# Reading a nanobody interface on an SPW repeat protein

The surface this nanobody covers, on a bacterial SPW repeat-containing integral membrane domain-containing protein, combines two stretches of helix and loop. One carries acidic and polar residues, while the other is rich in aromatic ones. All structures and outcomes here are computed predictions, and none has been checked by experiment.

Target sequence: MEKPINRFVHGIIDYKYAAIVSAAPELAGFKDQEETATTLCRVMGSGALLYSVFTRYELGLFRVMPFKTHLMIDLAANALAVTAPWLFGFAHNQRARNTFLGAGLMGLTVALLTQTEEMGESPS

Starting nanobody: DVQLVESGGGLVQPGGSLRLSCAASGFEFSDYRLSWFRQAPGKEREFIGAISRSKSTPYYAVSEKGRFTISRDNSKNTLYLQMNSLRPEDTAVYYCAARPLFSIFSGEPAYQYWGQGTLVTVSS

Backbone model:
Amino acid sequence: MEKPINRFVHGIIDYKYAAIVSAAPELAGFKDQEETATTLCRVMGSGALLYSVFTRYELGLFRVMPFKTHLMIDLAANALAVTAPWLFGFAHNQRARNTFLGAGLMGLTVALLTQTEEMGESPS
Amino acid sequence: DVQLVESGGGLVQPGGSLRLSCAASGFEFSDYRLSWFRQAPGKEREFIGAISRSKSTPYYAVSEKGRFTISRDNSKNTLYLQMNSLRPEDTAVYYCAARPLFSIFSGEPAYQYWGQGTLVTVSS
């Protein structure tokens, strides 16, 4: 089965992910319980927005970072997100834990199912 | 030179209340996530709840919701556990514990500092 997500669709997912993850503490209801988890969501959302803006794909603005590098960052960041509840000690909080597991596993899946073609490479 | 010292345990009748204190010294109290644990005779140690900052909302294990209140006072380097409507099943040694906000260890190994415990006995 060929990978189902192209570079453009991945870009749409990136910006939606950034917005949703940034708001996740309020949406999932752990903002007042888990300061560290809340800060991580803000950092993850802001970070995702930032490197998406610099990525060389259709929805990027400055387009200086290769898309393959973007996908590697996606894999690393979302792997860390999946482990963050245990690393930062909020795994007992089901809302915060499940938010990070859900976002991290979804992000890993999207990254693994995305085609790796770079934008604007000349065919020879 | 780092110490966590619990106090306030004792014998109490069913339906009664106790307030446990955990005095901390030798580390920067405000930089730690603080938790209460308990261990009943013959059972594994169990998580009661945690609080990351003095003004954050504490998180409690689902089974303890509504009867226990956790607070911390960073100016006094003290963690508190208010226990109401006590039952014989609450009989255990109660421990306070502190972990850094980030750790590569998960679960109980992430907790760098533990108190000696204070015995709470709930019996007629």
């Amino acid at each position: 089965m060929e990978k189902p997500i192209n570079r453009f669709v991945h870009g749409i997912i990136d910006y939606k992910y950034a917005a949703i993850v940034s708001a996740a503490p309020e949406l999932a209801g752990f903002k007042d319980q888990e300061e560290t988890a809340t800060t991580l969501c803000r950092v993850m959302g802001s970070g995702a927005l930032l490197y998406s803006v610099f990525t060389r794909y259709e929805l990027g603005l400055f387009r200086v970072m290769p898309f393959k590098t973007h996908l590697m960052i996606d894999l690393a960041a979302n792997a860390l997100a999946v482990t963050a509840p245990w690393l930062f000690g909020f795994a007992h909080n089901q809302r915060a834990r499940n938010t990070f597991l859900g976002a991290g596993l979804m992000g890993l899946t999207v990254a693994l199912l995305t085609q790796t073609e770079e934008m604007g490479e000349s065919p020879s | 030179d780092v110490q966590l010292v619990e106090s306030g345990g004792g014998l109490v009748q069913p339906g009664g209340s106790l307030r446990l204190s955990c005095a901390a010294s030798g580390f920067e109290f405000s930089d730690y996530r603080l938790s209460w644990f308990r261990q009943a005779p013959g059972k594994e140690r169990e998580f009661i709840g945690a609080i990351s900052r003095s003004k954050s909302t504490p998180y409690y294990a689902v089974s303890e919701k509504g009867r226990f209140t956790i607070s911390r006072d960073n100016s006094k380097n003290t963690l508190y556990l208010q226990m109401n409507s006590l039952r014989p099943e609450d009989t255990a040694v109660y421990y306070c514990a502190a972990r850094p906000l980030f750790s590569i260890f998960s679960g109980e190994p992430a907790y760098q500092y533990w108190g000696q415990g204070t015995l709470v006995t709930v019996s007629s």

Numbering runs sequentially along each chain, without an antibody scheme. Substitutions are always in the nanobody, and each mutant is built from, and compared with, the best design so far.

## CDR1 and its neighbouring loops

Are R33→L and L101→Y expected to increase the binder's affinity for the target?

Prediction: No; a decrease is expected. CDR1 loses a positive charge and CDR3 gains an aromatic ring. Neither the start nor this mutant can be placed reliably on the target, so contacts cannot explain the difference.

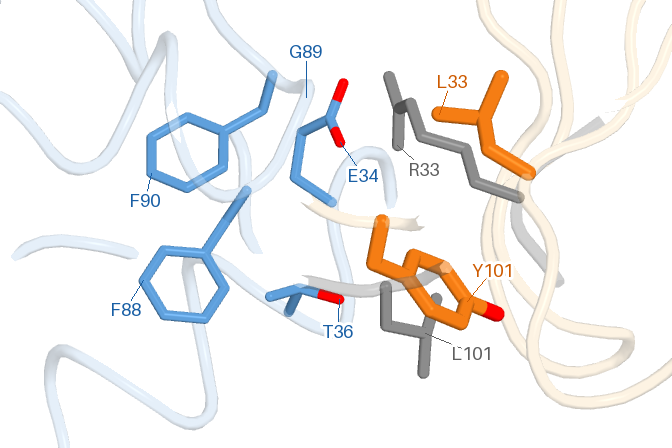
R33→L and L101→Y near target E34, T36 and F88, with old side chains gray, new ones orange and target residues blue. Only one of the repeated predictions is pictured each time, with dashes for its possible hydrogen bonds; the discussion ignores those that don't recur across predictions.

What's the binding outcome of R33→K with S52→R?

Prediction: A reduction. Position 33 stays positive, and a long, charged arginine replaces a small serine in CDR2. The pose remains uncertain, despite the acidic residues available on the target.

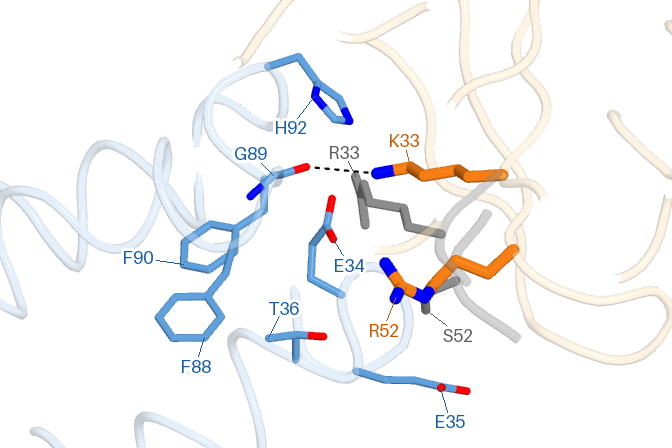
R33→K and S52→R near target E34, E35 and H92.

Is binding enhanced in the mutant carrying S52→Y and L101→M?

Prediction: No, diminished. CDR2 receives a bulky ring and CDR3 a more flexible hydrophobic chain. Again, there is no dependable pose to interpret, and the start remains the best design so far.

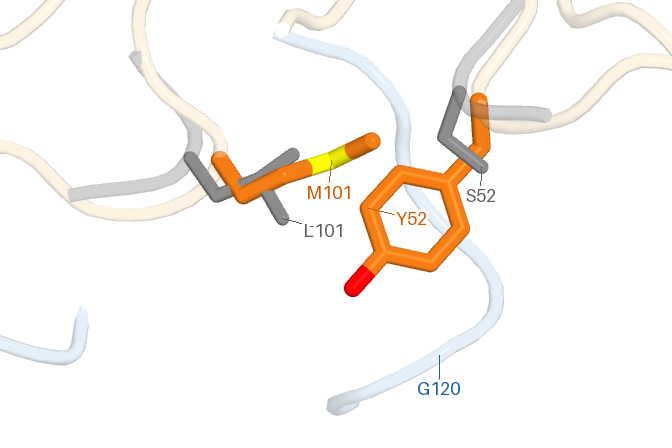
S52→Y and L101→M with target G120, the old binder laid onto the new pose.

Suppose someone swaps in R33→L and P109→L. Would that be an upgrade for binding?

Prediction: Yes, a large upgrade, and both substitutions are carried forward. A defined pose emerges, in which L33 grazes target Q33 and E34, while L109 in CDR3 makes no lasting contact. Such sparse contacts suggest an indirect effect: removing a charge or a rigid proline may let neighbouring residues settle. Neither substitution can be credited alone.

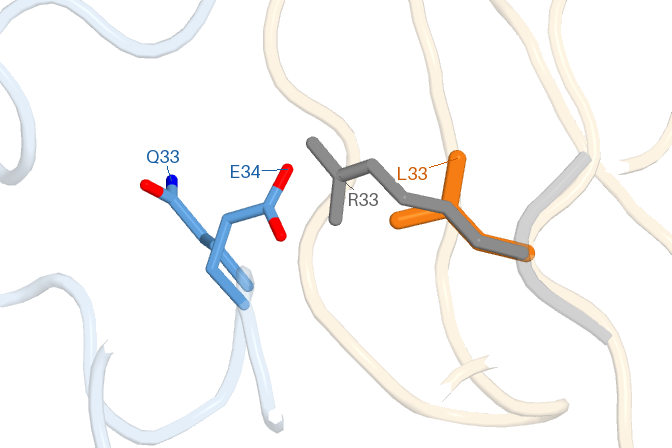
R33→L beside target Q33 and E34, the old binder laid onto the new pose.

## Side chains of CDR2 and CDR3

Are Y59→N, F102→S and F105→I expected to increase affinity?

Prediction: No; a large decrease is expected. In CDR2, Y59 lies against target Q33, E34, H92 and N93 and hydrogen-bonds to E34. In CDR3, F102 rests on target E35, T36 and T39, whereas F105 only brushes the surface. Removing all three rings leaves the pose uncertain, plausibly through lost packing.

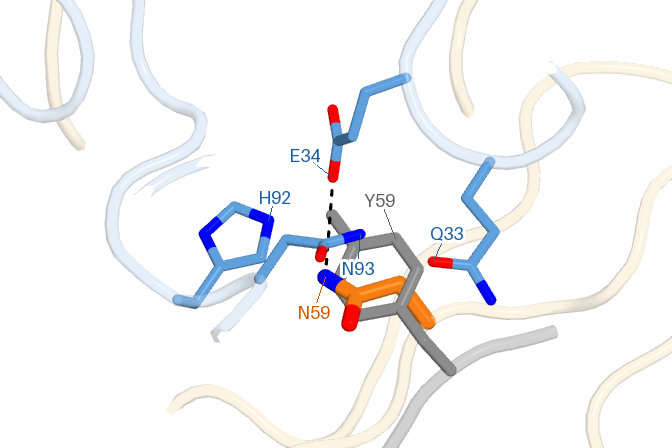
Y59→N beside target Q33, E34, H92 and N93.

What's the binding outcome of L101→Q?

Prediction: A reduction. L101 leans on target E35 and bonds through its backbone to target T36. Glutamine adds a hydrogen bond to E35, but the backbone-to-backbone bond with T36 disappears. Nearby, binder F102 trades target E35 and T39 for F88, and binder I104 loses that same F88. This disturbance may outweigh the new bond.

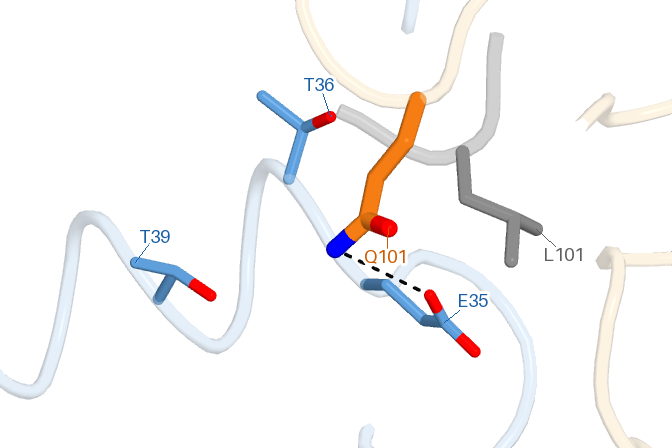
L101→Q beside target E35, T36 and T39.

## CDR3 and the target's W86–G89 stretch

Is binding enhanced by R99→Y together with G107→W?

Prediction: No, greatly diminished. R99 forms a salt bridge with target E34 and a hydrogen bond to the target G89 backbone, while G107 skims target W86. Tyrosine cannot supply the charge, and tryptophan may crowd the loop. Either could explain why the mutant has no reliable placement.

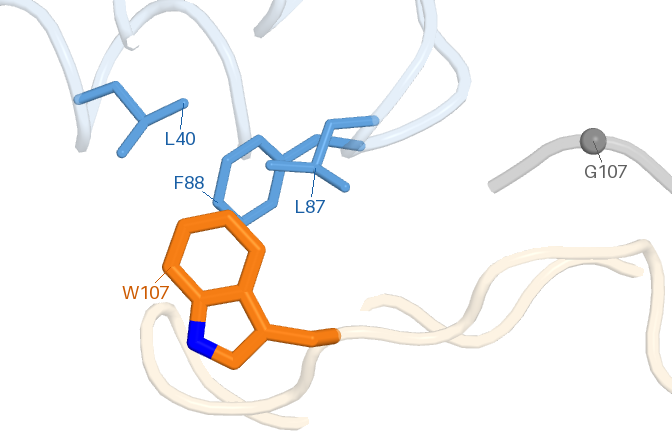
G107→W near target L40, L87 and F88, the mutant laid onto the earlier pose.

Suppose someone swaps in R99→L alone. Would binding get an upgrade?

Prediction: No, a large downgrade. Leucine's side chain can neither pair with target E34 nor donate a hydrogen bond to target G89, and the pose becomes uncertain. This single substitution suggests that position 99 needs a long, positively charged donor.

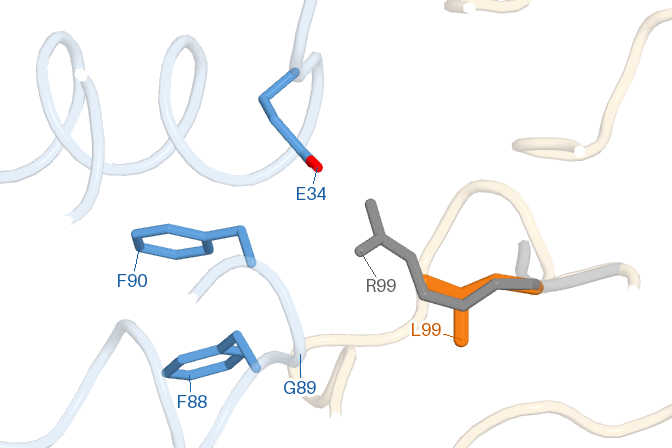
R99→L near target E34, F88, G89 and F90, the mutant laid onto the earlier pose.

Are P58→I and S106→P expected to raise affinity?

Prediction: No; a large decrease is expected. P58 in CDR2 hardly reaches target Q33, but S106 sits against target W86 and L87 and shares a backbone hydrogen bond with L87. The mutant lacks a convincing pose. Removing one proline and adding another could reshape both loops, and their effects cannot be separated here.

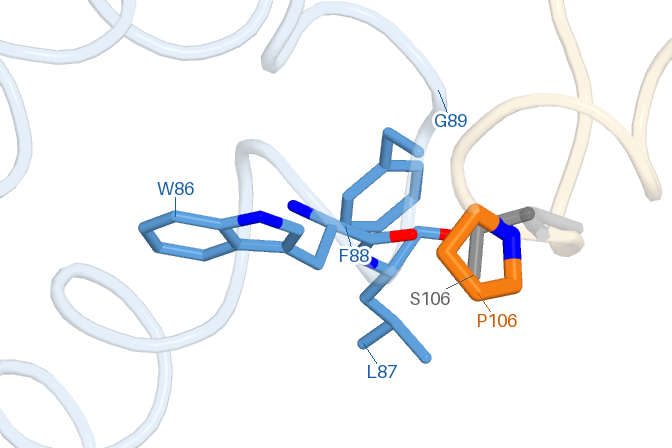
S106→P near target W86 through G89, the mutant laid onto the earlier pose.

What's the binding outcome of combining R99→K, F105→G and S106→P?

Prediction: An improvement, and all three are carried forward. K99 retains the salt bridge to target E34 and bonds to the target backbone at F88 as well as G89. Where F105 makes only glancing contact, G105 forms a backbone bond with target L87, replacing the one lost at position 106. P106 just brushes target W86. Glycine's flexibility may accommodate the adjacent proline, although no substitution is isolated.

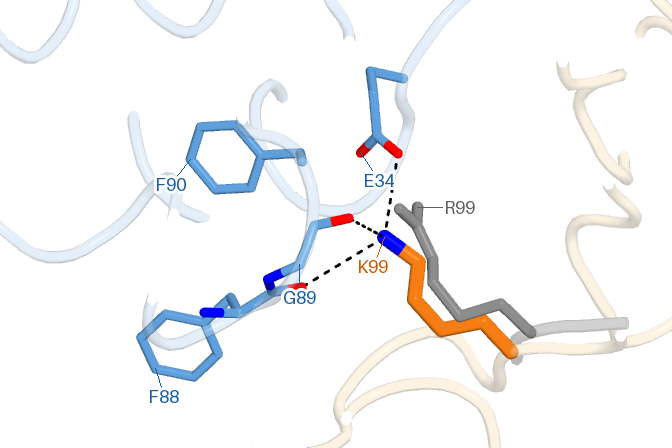
R99→K beside target E34, F88, G89 and F90.

Is binding enhanced in the Y59→L, P100→Y and G105→L mutant?

Prediction: No, greatly diminished. Position 59 loses its ring and the hydroxyl available to target E34. P100, in light contact with target T36, becomes bulky, and G105 loses flexibility where it meets target L87. With no trustworthy pose remaining, any of these could be responsible.

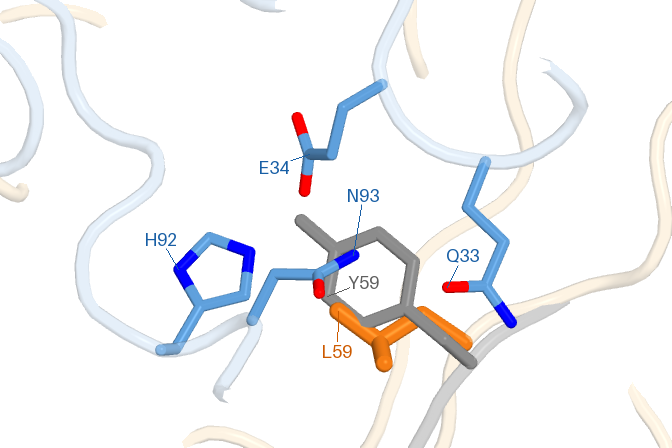
Y59→L beside target Q33, E34, H92 and N93.

## Around the target's E34, E35 and G89

Suppose someone swaps in L33→K, R53→H and Y59→Q. Would that upgrade binding?

Prediction: No, a large downgrade. A charge returns to position 33, histidine shortens the CDR2 side chain lying against target E35, and glutamine replaces the ring spanning target Q33, E34, H92 and N93. The pose becomes unreliable. Lost packing is a plausible cause, as is the added charge.

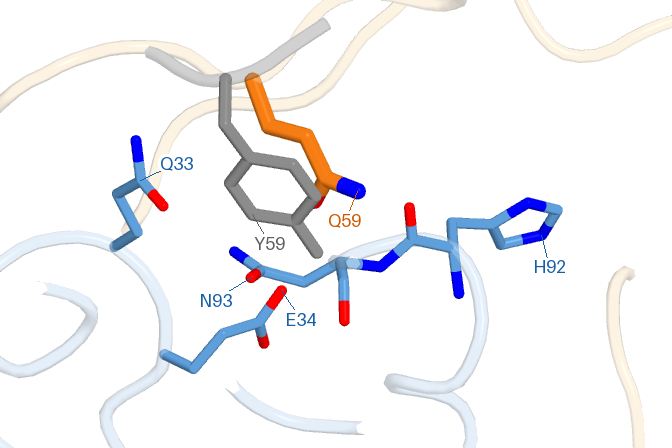
Y59→Q beside target Q33, E34, H92 and N93.

Are L33→R, K99→R and G105→F expected to increase affinity?

Prediction: No; a large decrease is expected. The pose shifts, and R33 takes over target E34 and G89 from position 99, whose arginine now bonds to the target L87 backbone. F105 holds no stable contact, and binder S52 and R53 lose hydrogen bonds. The two arginines may be competing for one site, so a new salt bridge need not be a gain.

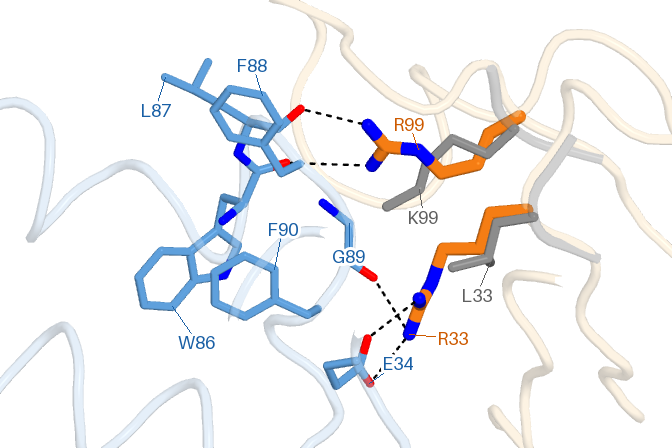
K99→R and L33→R near target E34, L87 and G89, the old binder laid onto the new pose.

What's the binding outcome of A110→G?

Prediction: No meaningful shift, so alanine stays. This CDR3 residue only grazes target F88 and G89, and glycine makes no persistent contact. The methyl group appears to contribute little.

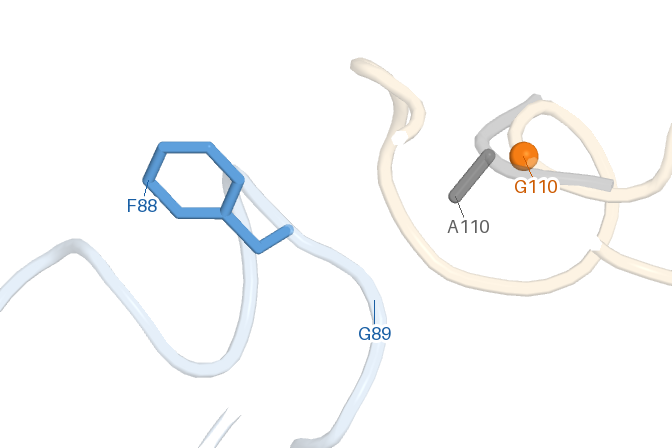
A110→G near target F88 and G89.

Is binding enhanced by S52→R, K99→H and F102→L?

Prediction: No, greatly diminished. The small S52 bonds to the target D32 backbone and nestles against target Q33. In a shifted pose, R52 instead pairs with target E34, while H99 merely rests on target G89. L102 loses the phenylalanine's contacts with target T36, T39, L40 and F88, and binder R53 and S54 lose bonds to target E35. The relocated salt bridge seems unable to offset these losses.

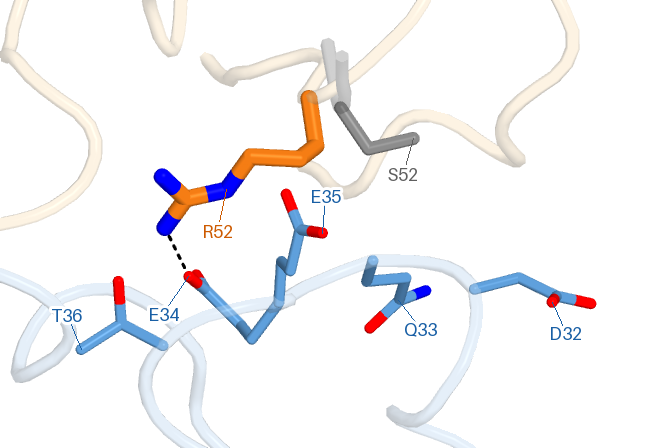
S52→R beside target D32 through T36.

Suppose someone swaps in K99→R alone. Would that be an upgrade for binding?

Prediction: Yes, an upgrade, and it is carried forward. Arginine keeps the salt bridge with target E34 and the bond to target G89. It gives up the backbone bond to target F88 but adds a hydrogen bond to target T36 and packing against G89. Its broad guanidinium group probably spans this site better than lysine's amine. The earlier mutant containing K99→R therefore likely suffers from its accompanying substitutions.

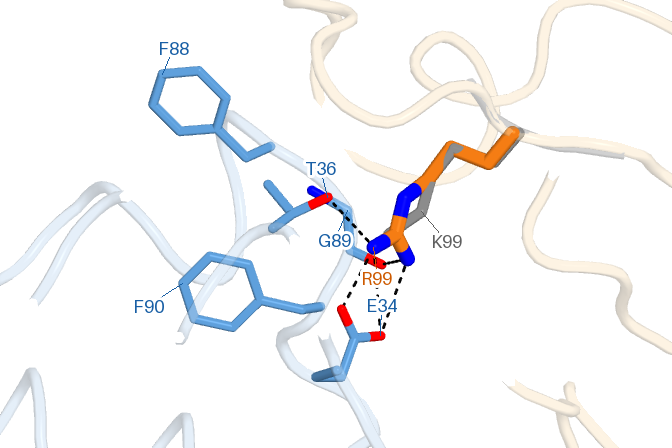
K99→R beside target E34, T36 and G89.

Are R53→M, L101→A and F102→V expected to increase affinity?

Prediction: No; a large decrease is expected. M53 loses the arginine's hold on target E35, and binder S52 and S54 also lose contacts. A101 preserves the leucine's contacts, but V102 reaches only target E35, leaving the patch that phenylalanine covers. This points toward positions 53 and 102 without separating them.

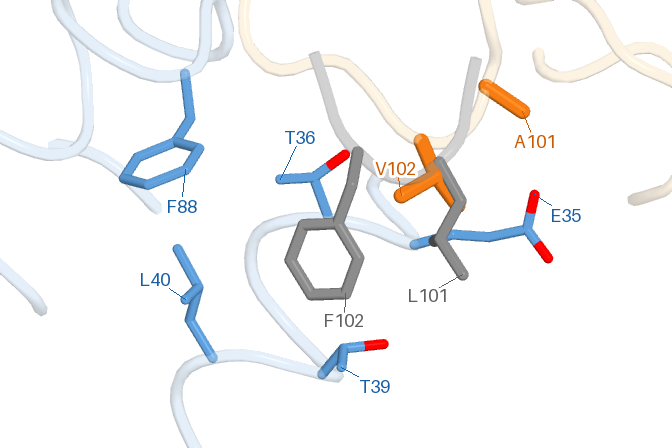
F102→V and L101→A near target E35, T36, T39, L40 and F88.

## The interface as a whole

The best design overall carries R33→L, F105→G, S106→P and P109→L, with the original arginine back at position 99. It has a confidently modelled interface and is predicted to bind far better than the start.

Final nanobody: DVQLVESGGGLVQPGGSLRLSCAASGFEFSDYLLSWFRQAPGKEREFIGAISRSKSTPYYAVSEKGRFTISRDNSKNTLYLQMNSLRPEDTAVYYCAARPLFSIGPGELAYQYWGQGTLVTVSS

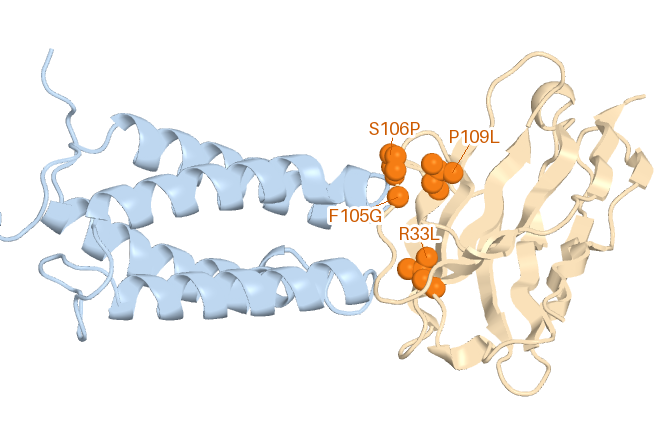
The final complex, with the target pale blue, the binder pale orange and side chains that differ from the start as orange spheres.

The predictions favor arginine at binder position 99, linking target E34, T36 and G89, with lysine as second choice. They also favor leucine over glutamine at 101. Tyrosine at 59 and phenylalanine at 102 provide broad aromatic packing, though the evidence for both comes from combined substitutions.

Around these anchors, the favored design uses binder S52, R53 and S54 to hydrogen-bond with target D32 and E35. Its glycines at 105 and 107, flanking a proline, meet the backbone of target L87 and W86. Leucines at 33 and 109 are favored as a pair despite little direct contact.

The predictions argue against removing the charge at 99, stripping the rings from 59 and 102, or enlarging the two glycines. They also disfavor designs with positive side chains at 33 or 52, which may compete with position 99 for target E34.